The target is a YCII-related domain-containing protein from Leuconostoc, or possibly one domain of it: MKFIEYATPNAGKIKQNDININEVVKQHVAYLEQKNAEGLLVFAGTTTDGAGGLIVYDVSDEATRDRVVQEDPLYLPEVIDIAIHPFETFEDITSR

The starting design is a 63-residue minibinder: MSIREQAEDAVREAARTDDPRVVLAMRLAVQLLDAVLAEDPDDADVVEEIRDRMRRIIEERRQ

Predicted structure:
């Protein structure tokens, strides 16, 4: 099952926290590389207008979805707002 | 450390490394920190300066 994770900065929460953003984001990049090596990452990127980051995962079940999202070092409700949506590619749709 | 200082540190770290993973990470860090800076009209010029510096670093490495 594929899902979208769309993350947007929460400026007010970042301002209120004593978080080392630069170190957390380094850990996040390493985390994504690990998920890619596990075959779980379909793609990731950022919008060119700075609005947010997009990650698409392909996982076996909802328990794995929740774990992959929650174990990300950048999964910090005090830093970002996250939206999660079930997802299908055009290829997924046409190969059914 | 202030949000401005963190954003400037991210640019400096990206400038002094050859590791593309660190450069990518610092670009993402700047995106998060610039969102905070952009909420304050006094920081709007700083946002553009930081974005331009990061853009130049990334362009110089696309060889």
């Amino acid at each position: 099952m594929k899902f979208i994770e769309y993350a947007t900065p929460n400026a007010g929460k970042i301002k209120q926290n004593d978080i080392n953003i630069n170190e957390v984001v380094k850990q996040h990049v390493a985390y994504l590389e690990q998920k890619n090596a596990e075959g779980l990452l379909v793609f990731a990127g950022t919008t060119t207008d700075g609005a947010g980051g997009l990650i698409v995962y392909d996982v076996s079940d909802e328990a794995t979805r929740d774990r992959v999202v929650q174990e990300d070092p950048l999964y910090l409700p005090e830093v970002i707002d996250i939206a999660i949506h079930p997802f299908e590619t055009f290829e997924d749709i046409t190969s059914r | 450390m202030s949000i401005r200082e963190q954003a400037e540190d991210a640019v400096r770290e990206a400038a002094r490394t050859d590791d593309p993973r660190v450069v990518l990470a610092m670009r993402l860090a700047v995106q998060l920190l610039d969102a905070v800076l952009a909420e304050d009209p006094d920081d709007a010029d700083v946002v553009e300066e930081i974005r331009d510096r990061m853009r130049r670093i990334i362009e110089e490495r696309r060889q």

The site spans a helical face of the target, including Ile21, Asn22, Val25, Lys26, Val29 and Glu33, a patch around Pro9, Ala11, Ile14 and Lys15, and a strand and loop at Thr46 and Thr47. The binder lays its second helix across this surface, with its first helix alongside. Every structure and outcome here is a computer prediction, not a measurement. Each round makes replacements in the incumbent, the best design so far.

## Round 1: Ala10 and Ala25

What happens when the binder takes Ala10 to Val and Ala25 to Glu? Ala10, in the first helix, grazes target Asn22; Ala25, in the second, rests on target Val25 and Lys26.

The pair is computed to be unfavorable. Val10 still only grazes Asn22. Glu25 adds target Val29, but binder Met26 loses target Asn22 amid other shifts. A charge against valines may be costly, though neither replacement is tested alone.

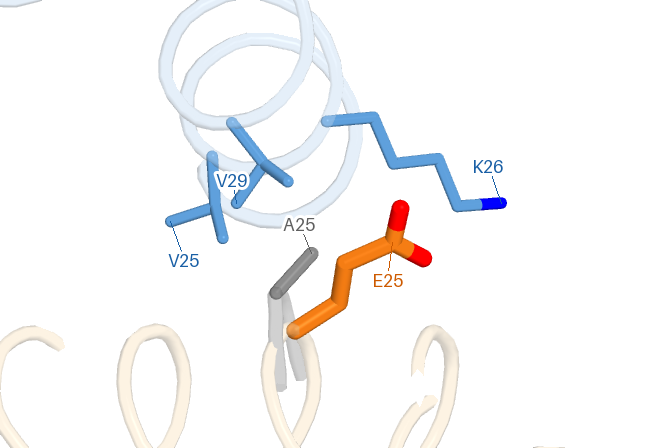
Ala25 to Glu near target Val25, Lys26 and Val29, with the old side chain gray, the new one orange and the target's residues blue. These views use one predicted model apiece and draw its polar contacts as dashes; some don't hold up in repeat predictions, and the text doesn't count them.

## Round 2: Gln31

How does Gln31 to Met fare? This second-helix glutamine lies against target Thr46.

The calculation strongly disfavors it, and gives no reliable bound arrangement. With no contacts to read, one can only guess that a long nonpolar chain suits this threonine-rich edge poorly.

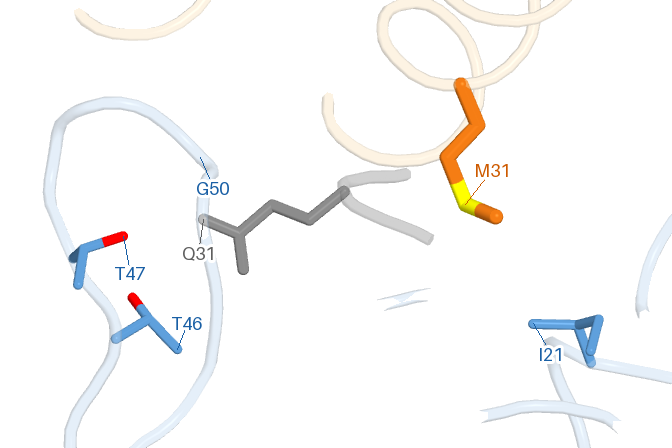
Gln31 to Met, laid onto the incumbent's pose, with target Ile21, Thr46, Thr47 and Gly50.

## Round 3: Asp9 and Leu24

What about Asp9 to Glu together with Leu24 to Phe? Binder Asp9 brushes target Asn22, and Leu24 sits on target Val29.

The variant is a better predicted binder and becomes the incumbent. Both positions keep their partners. Elsewhere, binder Ala25 reaches target Val29, Leu32 reaches target Ile14, and Gln31 hydrogen-bonds to the backbone of target Thr47. The ring may cover Val29 more fully, but the credit belongs to the pair.

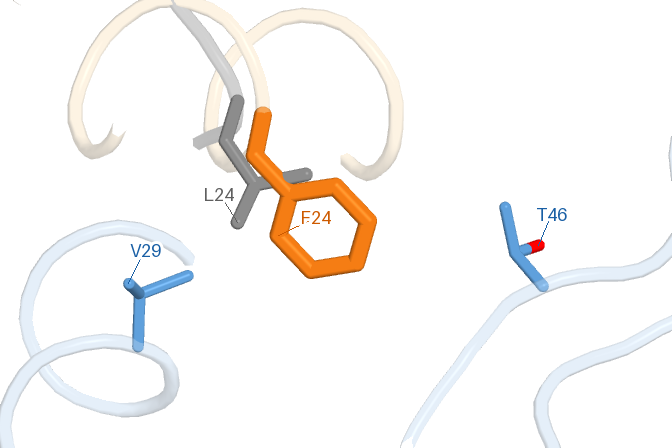
Leu24 to Phe, with target Val29 and Thr46.

## Round 4: Leu28

What does Leu28 to Gln do? Midway along the second helix, the leucine touches target Val25 and Thr46.

The score is essentially unchanged, and Leu28 stays. Glutamine gives up Thr46 but keeps Val25, suggesting that this spot can take a polar chain of similar size.

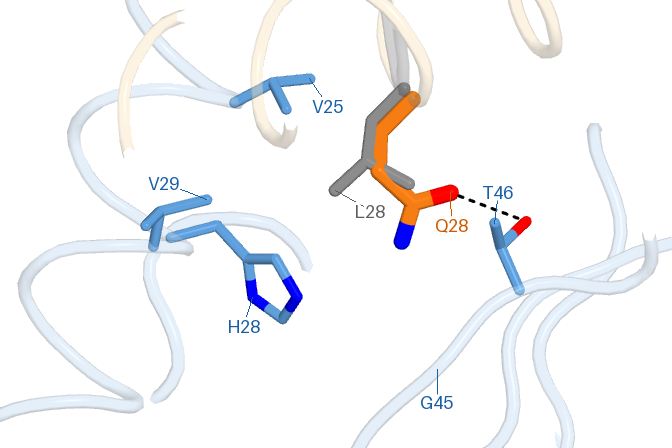
Leu28 to Gln among target Val25, His28, Val29, Gly45 and Thr46.

## Round 5: Ala25

What follows from Ala25 to Leu? The binder's alanine now nestles against target Val25, Lys26 and Val29.

This is a far poorer predicted binder. Leucine touches the same residues, but neighboring binder Met26 loses both target Asn22 and Lys26. The extra bulk probably props the helices apart.

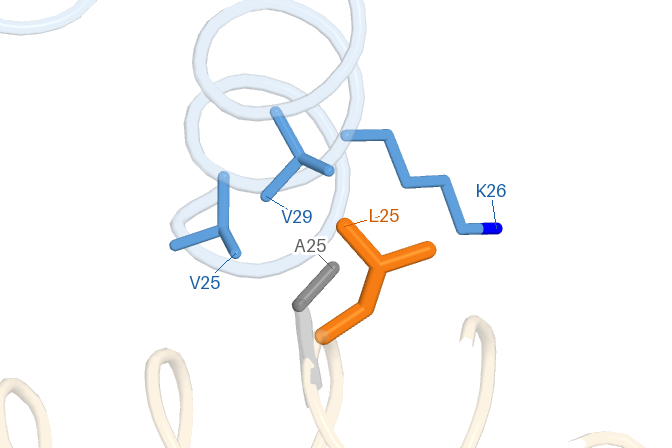
Ala25 to Leu, facing target Val25, Lys26 and Val29.

## Round 6: Val36

How does the design respond to Val36 to Ala? Late in the second helix, this valine meets target Ala11, Ile14 and Lys15.

The replacement is favored by the calculation and is carried forward. Alanine retains those partners, and binder Ile3, from the first helix, now joins in on Ile14 and Lys15. A smaller side chain seems to let this end of the binder settle closer.

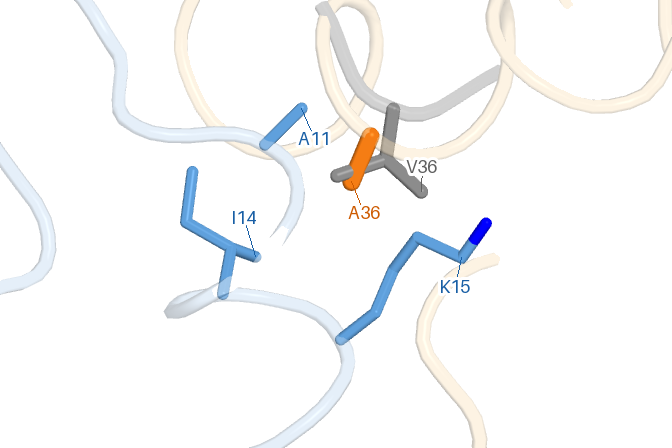
Val36 to Ala beside target Ala11, Ile14 and Lys15.

## Round 7: Ala36

And Ala36 to His? The newly installed alanine lies against target Ala11, Ile14 and Lys15.

Histidine is inferior by the score. It hydrogen-bonds to the target backbone at Ala11 and Ile14, but binder Ile3 loses target Lys15, Leu32 trades target Ile14 for Val79, and Glu39 loses a salt bridge to Lys15. The new bonds apparently cannot pay for the disturbance.

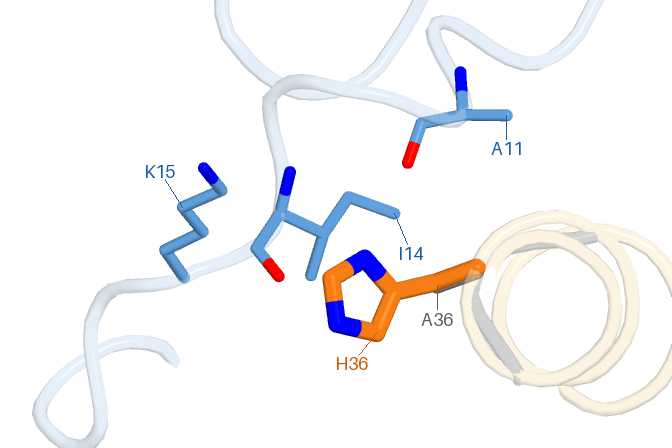
Ala36 to His, with target Ala11, Ile14 and Lys15.

## Round 8: Gln6

What is the effect of Gln6 to Leu? This first-helix residue hydrogen-bonds to the backbone of target Ile21, and has a backbone hydrogen bond with target Asn22.

It is computed to be highly unfavorable, and the model cannot place the binder with confidence. Leucine's side chain makes no hydrogen bonds, so the replacement probably removes a polar anchor.

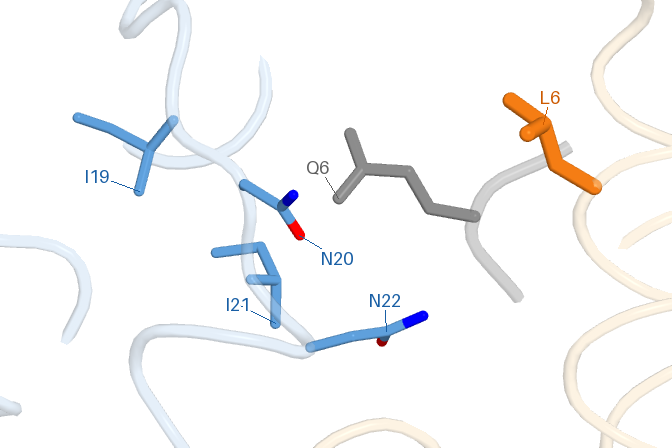
Gln6 to Leu, overlaid on the incumbent's pose, near target Ile19, Asn20, Ile21 and Asn22.

## Round 9: Arg21

Where does Arg21 to Leu lead? At the start of the second helix, the arginine leans on target Glu33 and forms a salt bridge with it.

The calculation is about indifferent, so Arg21 remains. Leucine lies against target Val29 and Glu33. That packing may offset the lost bridge, or the bridge may be worth little.

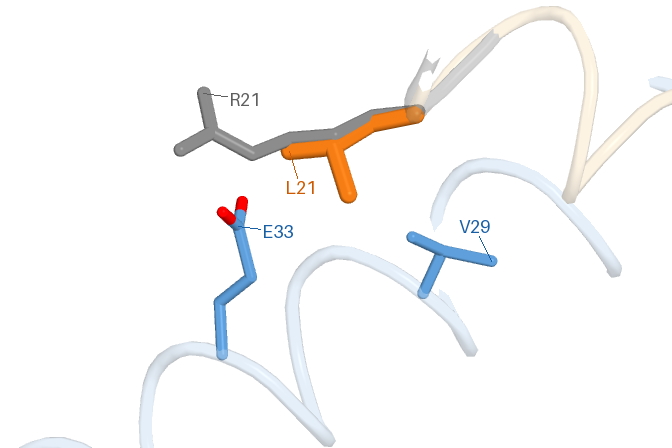
Arg21 to Leu next to target Val29 and Glu33.

## Round 10: Ala29

What comes of Ala29 to Gly? The binder's methyl group sits on target Asn22 and Val25.

The glycine variant is superior by the score and takes over as incumbent. Gly29 makes only glancing contact with target Ile21, Asn22 and Val25, so the contacts do not explain the gain. Glycine usually destabilizes a helix, but here it may relieve a tight fit.

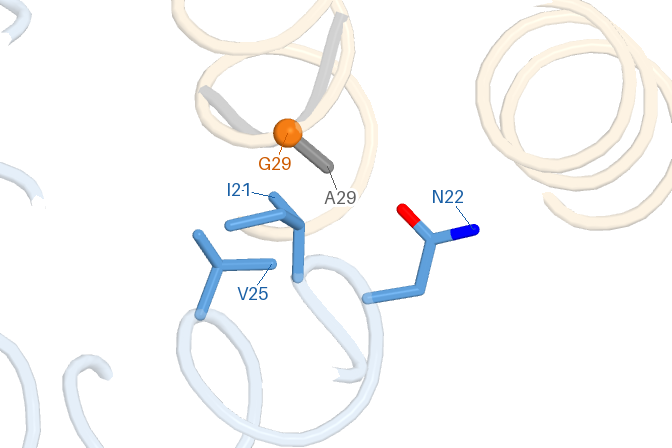
Ala29 to Gly, opposite target Ile21, Asn22 and Val25.

## Round 11: Leu32

How does Leu32 to Ile compare? The binder's leucine fits among target Pro9, Ile14 and Ile21.

The isomer is disfavored by the calculation. It keeps the same partners, and binder Ala36 even gains a backbone hydrogen bond with target Lys15. The contacts offer no explanation; branching nearer the backbone may fit this hydrophobic pocket less well.

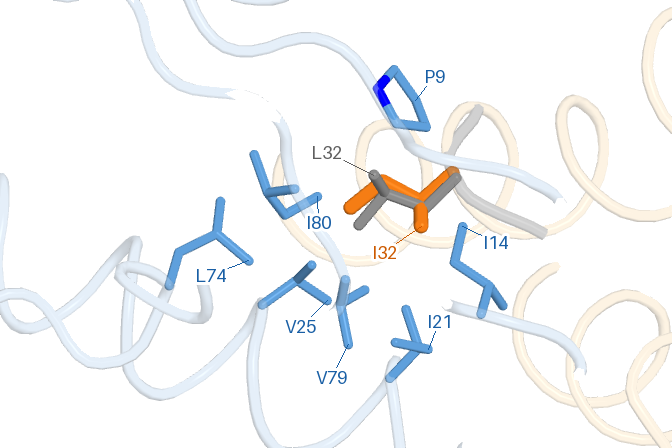
Leu32 to Ile, surrounded by target Pro9, Ile14, Ile21, Val25, Leu74, Val79 and Ile80.

## Round 12: Ile3 and Met26

What happens with Ile3 to Leu plus Met26 to Lys? Binder Ile3 covers target Ile14 and Lys15, while Met26 lies along target Asn22 and Lys26.

Together they make a much poorer predicted binder. Leu3 keeps its contacts, but the new lysine hardly reaches Asn22, and target Lys26 loses its salt bridge with binder Glu13 and its contact with binder Ala25. Repulsion between the lysines is plausible, though Leu3 may contribute.

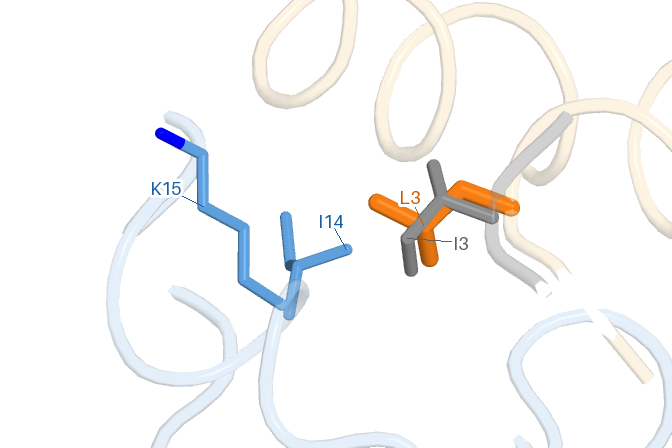
Ile3 to Leu, with target Ile14 and Lys15.

## Round 13: Ala25 and Gln31

What of Ala25 to Thr with Gln31 to Asp? Binder Ala25 touches target Val25, Lys26 and Val29. Gln31 lies against target Thr46 and Gly50, hydrogen-bonding to Thr46 and the Thr47 backbone.

The pair is computed to be roughly neutral and is not kept. Thr25 holds the same partners, while Asp31 only skims target Pro9 and Gly50. Binder Arg27 now bonds to the Thr47 backbone, perhaps compensating.

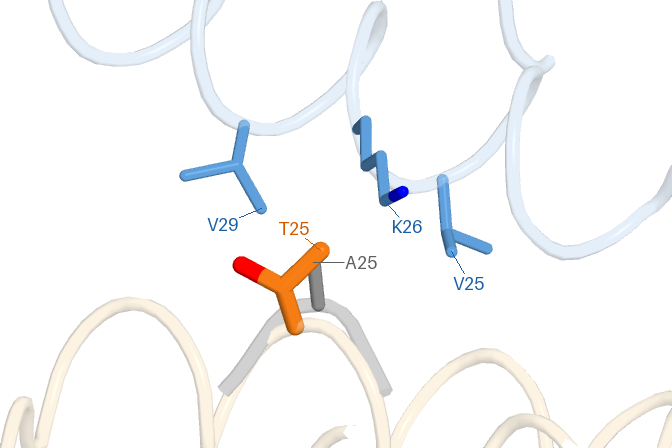
Ala25 to Thr against target Val25, Lys26 and Val29.

## Round 14: Arg21 and Ala35

How do Arg21 to Asn and Ala35 to Leu fare together? Binder Arg21 pairs with target Glu33, and Ala35 rests on target Pro9.

The result is markedly inferior by the score. Asn21 hydrogen-bonds to Glu33 and touches target Val29. Leu35 adds target Ala11, but binder Ala36 loses that contact and Leu28 loses target Thr46. Since Arg21 was replaceable earlier, crowding at 35 is the likelier cause, though it is not isolated.

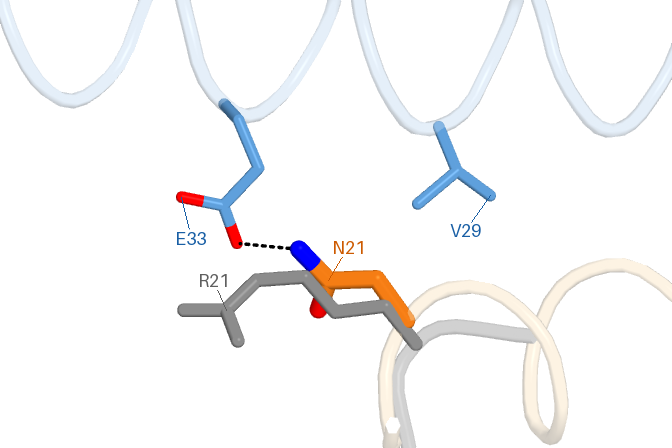
Arg21 to Asn near target Val29 and Glu33.

## Round 15: Ala36

What does Ala36 to Leu bring? The binder's alanine still contacts target Ala11, Ile14 and Lys15.

Leucine is heavily disfavored by the calculation. It keeps Ile14 and Lys15 but misses Ala11, while distant binder Phe24 picks up target Thr46. Bulk here probably shifts the helix out of its seat.

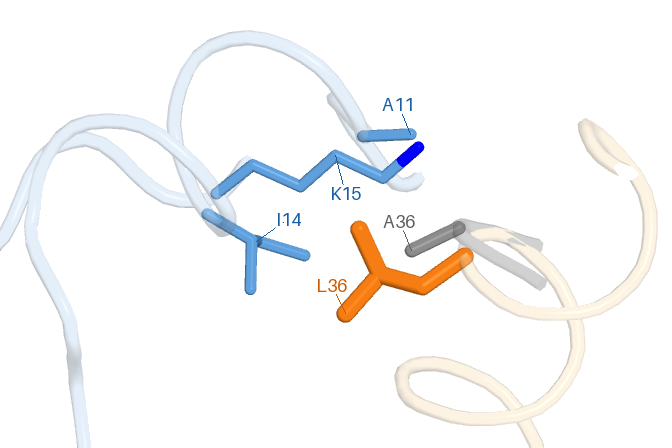
Ala36 to Leu beside target Ala11, Ile14 and Lys15.

## Round 16: Arg16

What results from Arg16 to Glu? This first-helix arginine has no consistent contact with the target.

Predicted binding is about the same, and the incumbent stands. Glutamate finds no steady partner either, which likely explains why reversing the charge matters so little.

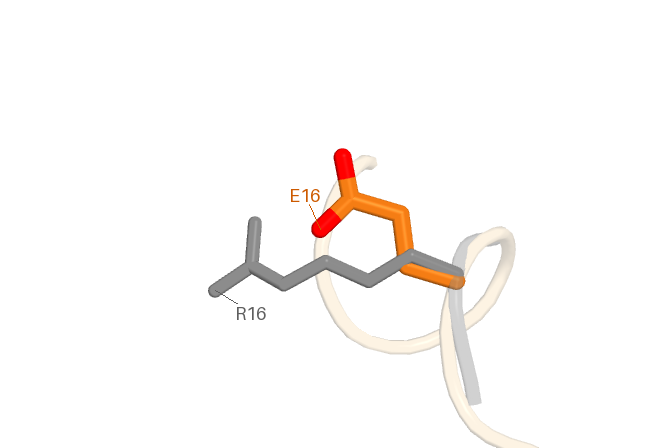
Arg16 to Glu, with no target residue close enough to draw.

## Round 17: Ala36

How does Ala36 to Pro turn out? The binder's alanine again starts against target Ala11, Ile14 and Lys15.

Proline is computed to be unfavorable. It keeps those partners, but binder Leu32, Ala35 and Glu39 lose target Ile14, Pro9 and Ala11, respectively. Lacking a backbone NH, proline probably distorts the helix.

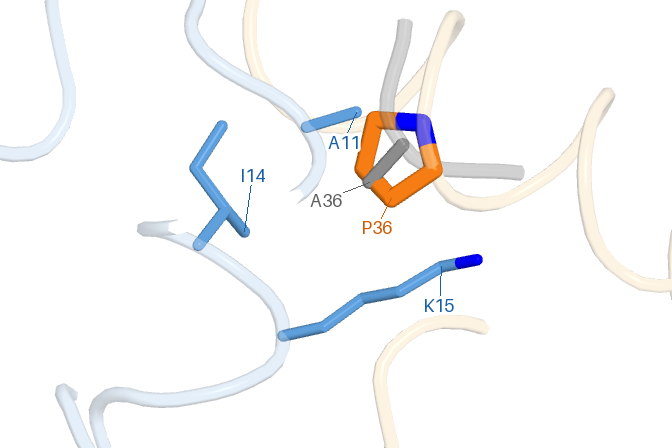
Ala36 to Pro, with target Ala11, Ile14 and Lys15.

## What this target wants

The best design carries Asp9 to Glu, Leu24 to Phe, Ala29 to Gly and Val36 to Ala. It is a far better predicted binder than the start, with a confidently modelled interface: MSIREQAEEAVREAARTDDPRVVFAMRLGVQLLDAALAEDPDDADVVEEIRDRMRRIIEERRQ

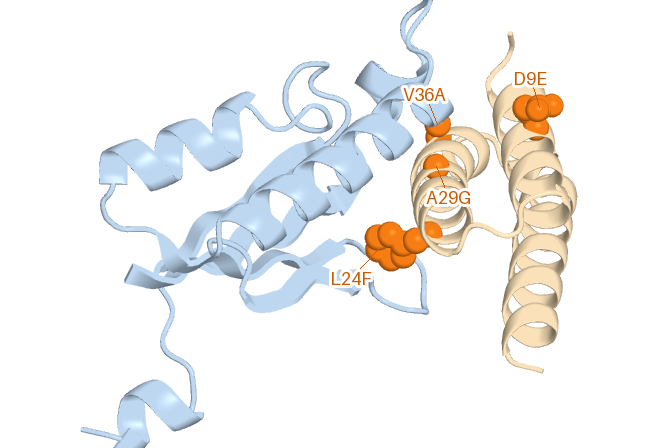
The final complex, target pale blue and binder pale orange, with side chains that differ from the start as orange spheres.

The predictions favor a second helix that lies close to the target, with small residues where the surfaces meet: alanine at binder positions 25 and 36, glycine at 29, and probably alanine at 35. Larger hydrophobic side chains fill in around them, with Leu32 among target Pro9, Ile14 and Ile21, Met26 along target Asn22 and Lys26, and Phe24, adopted together with Glu9, on target Val29.

Among polar contacts, the predictions favor keeping binder Gln6 against the target backbone at Ile19 and Ile21. Binder Glu13 and Glu39 pair with target Lys26 and Lys15, though neither is tested directly. Position 31 appears to suit a polar residue, while 16, 21 and 28 each tolerate a change of character.

The predictions argue against leucine at binder positions 6, 25 and 36, histidine or proline at 36, methionine at 31, isoleucine at 32, and probably a positive charge facing target Lys26.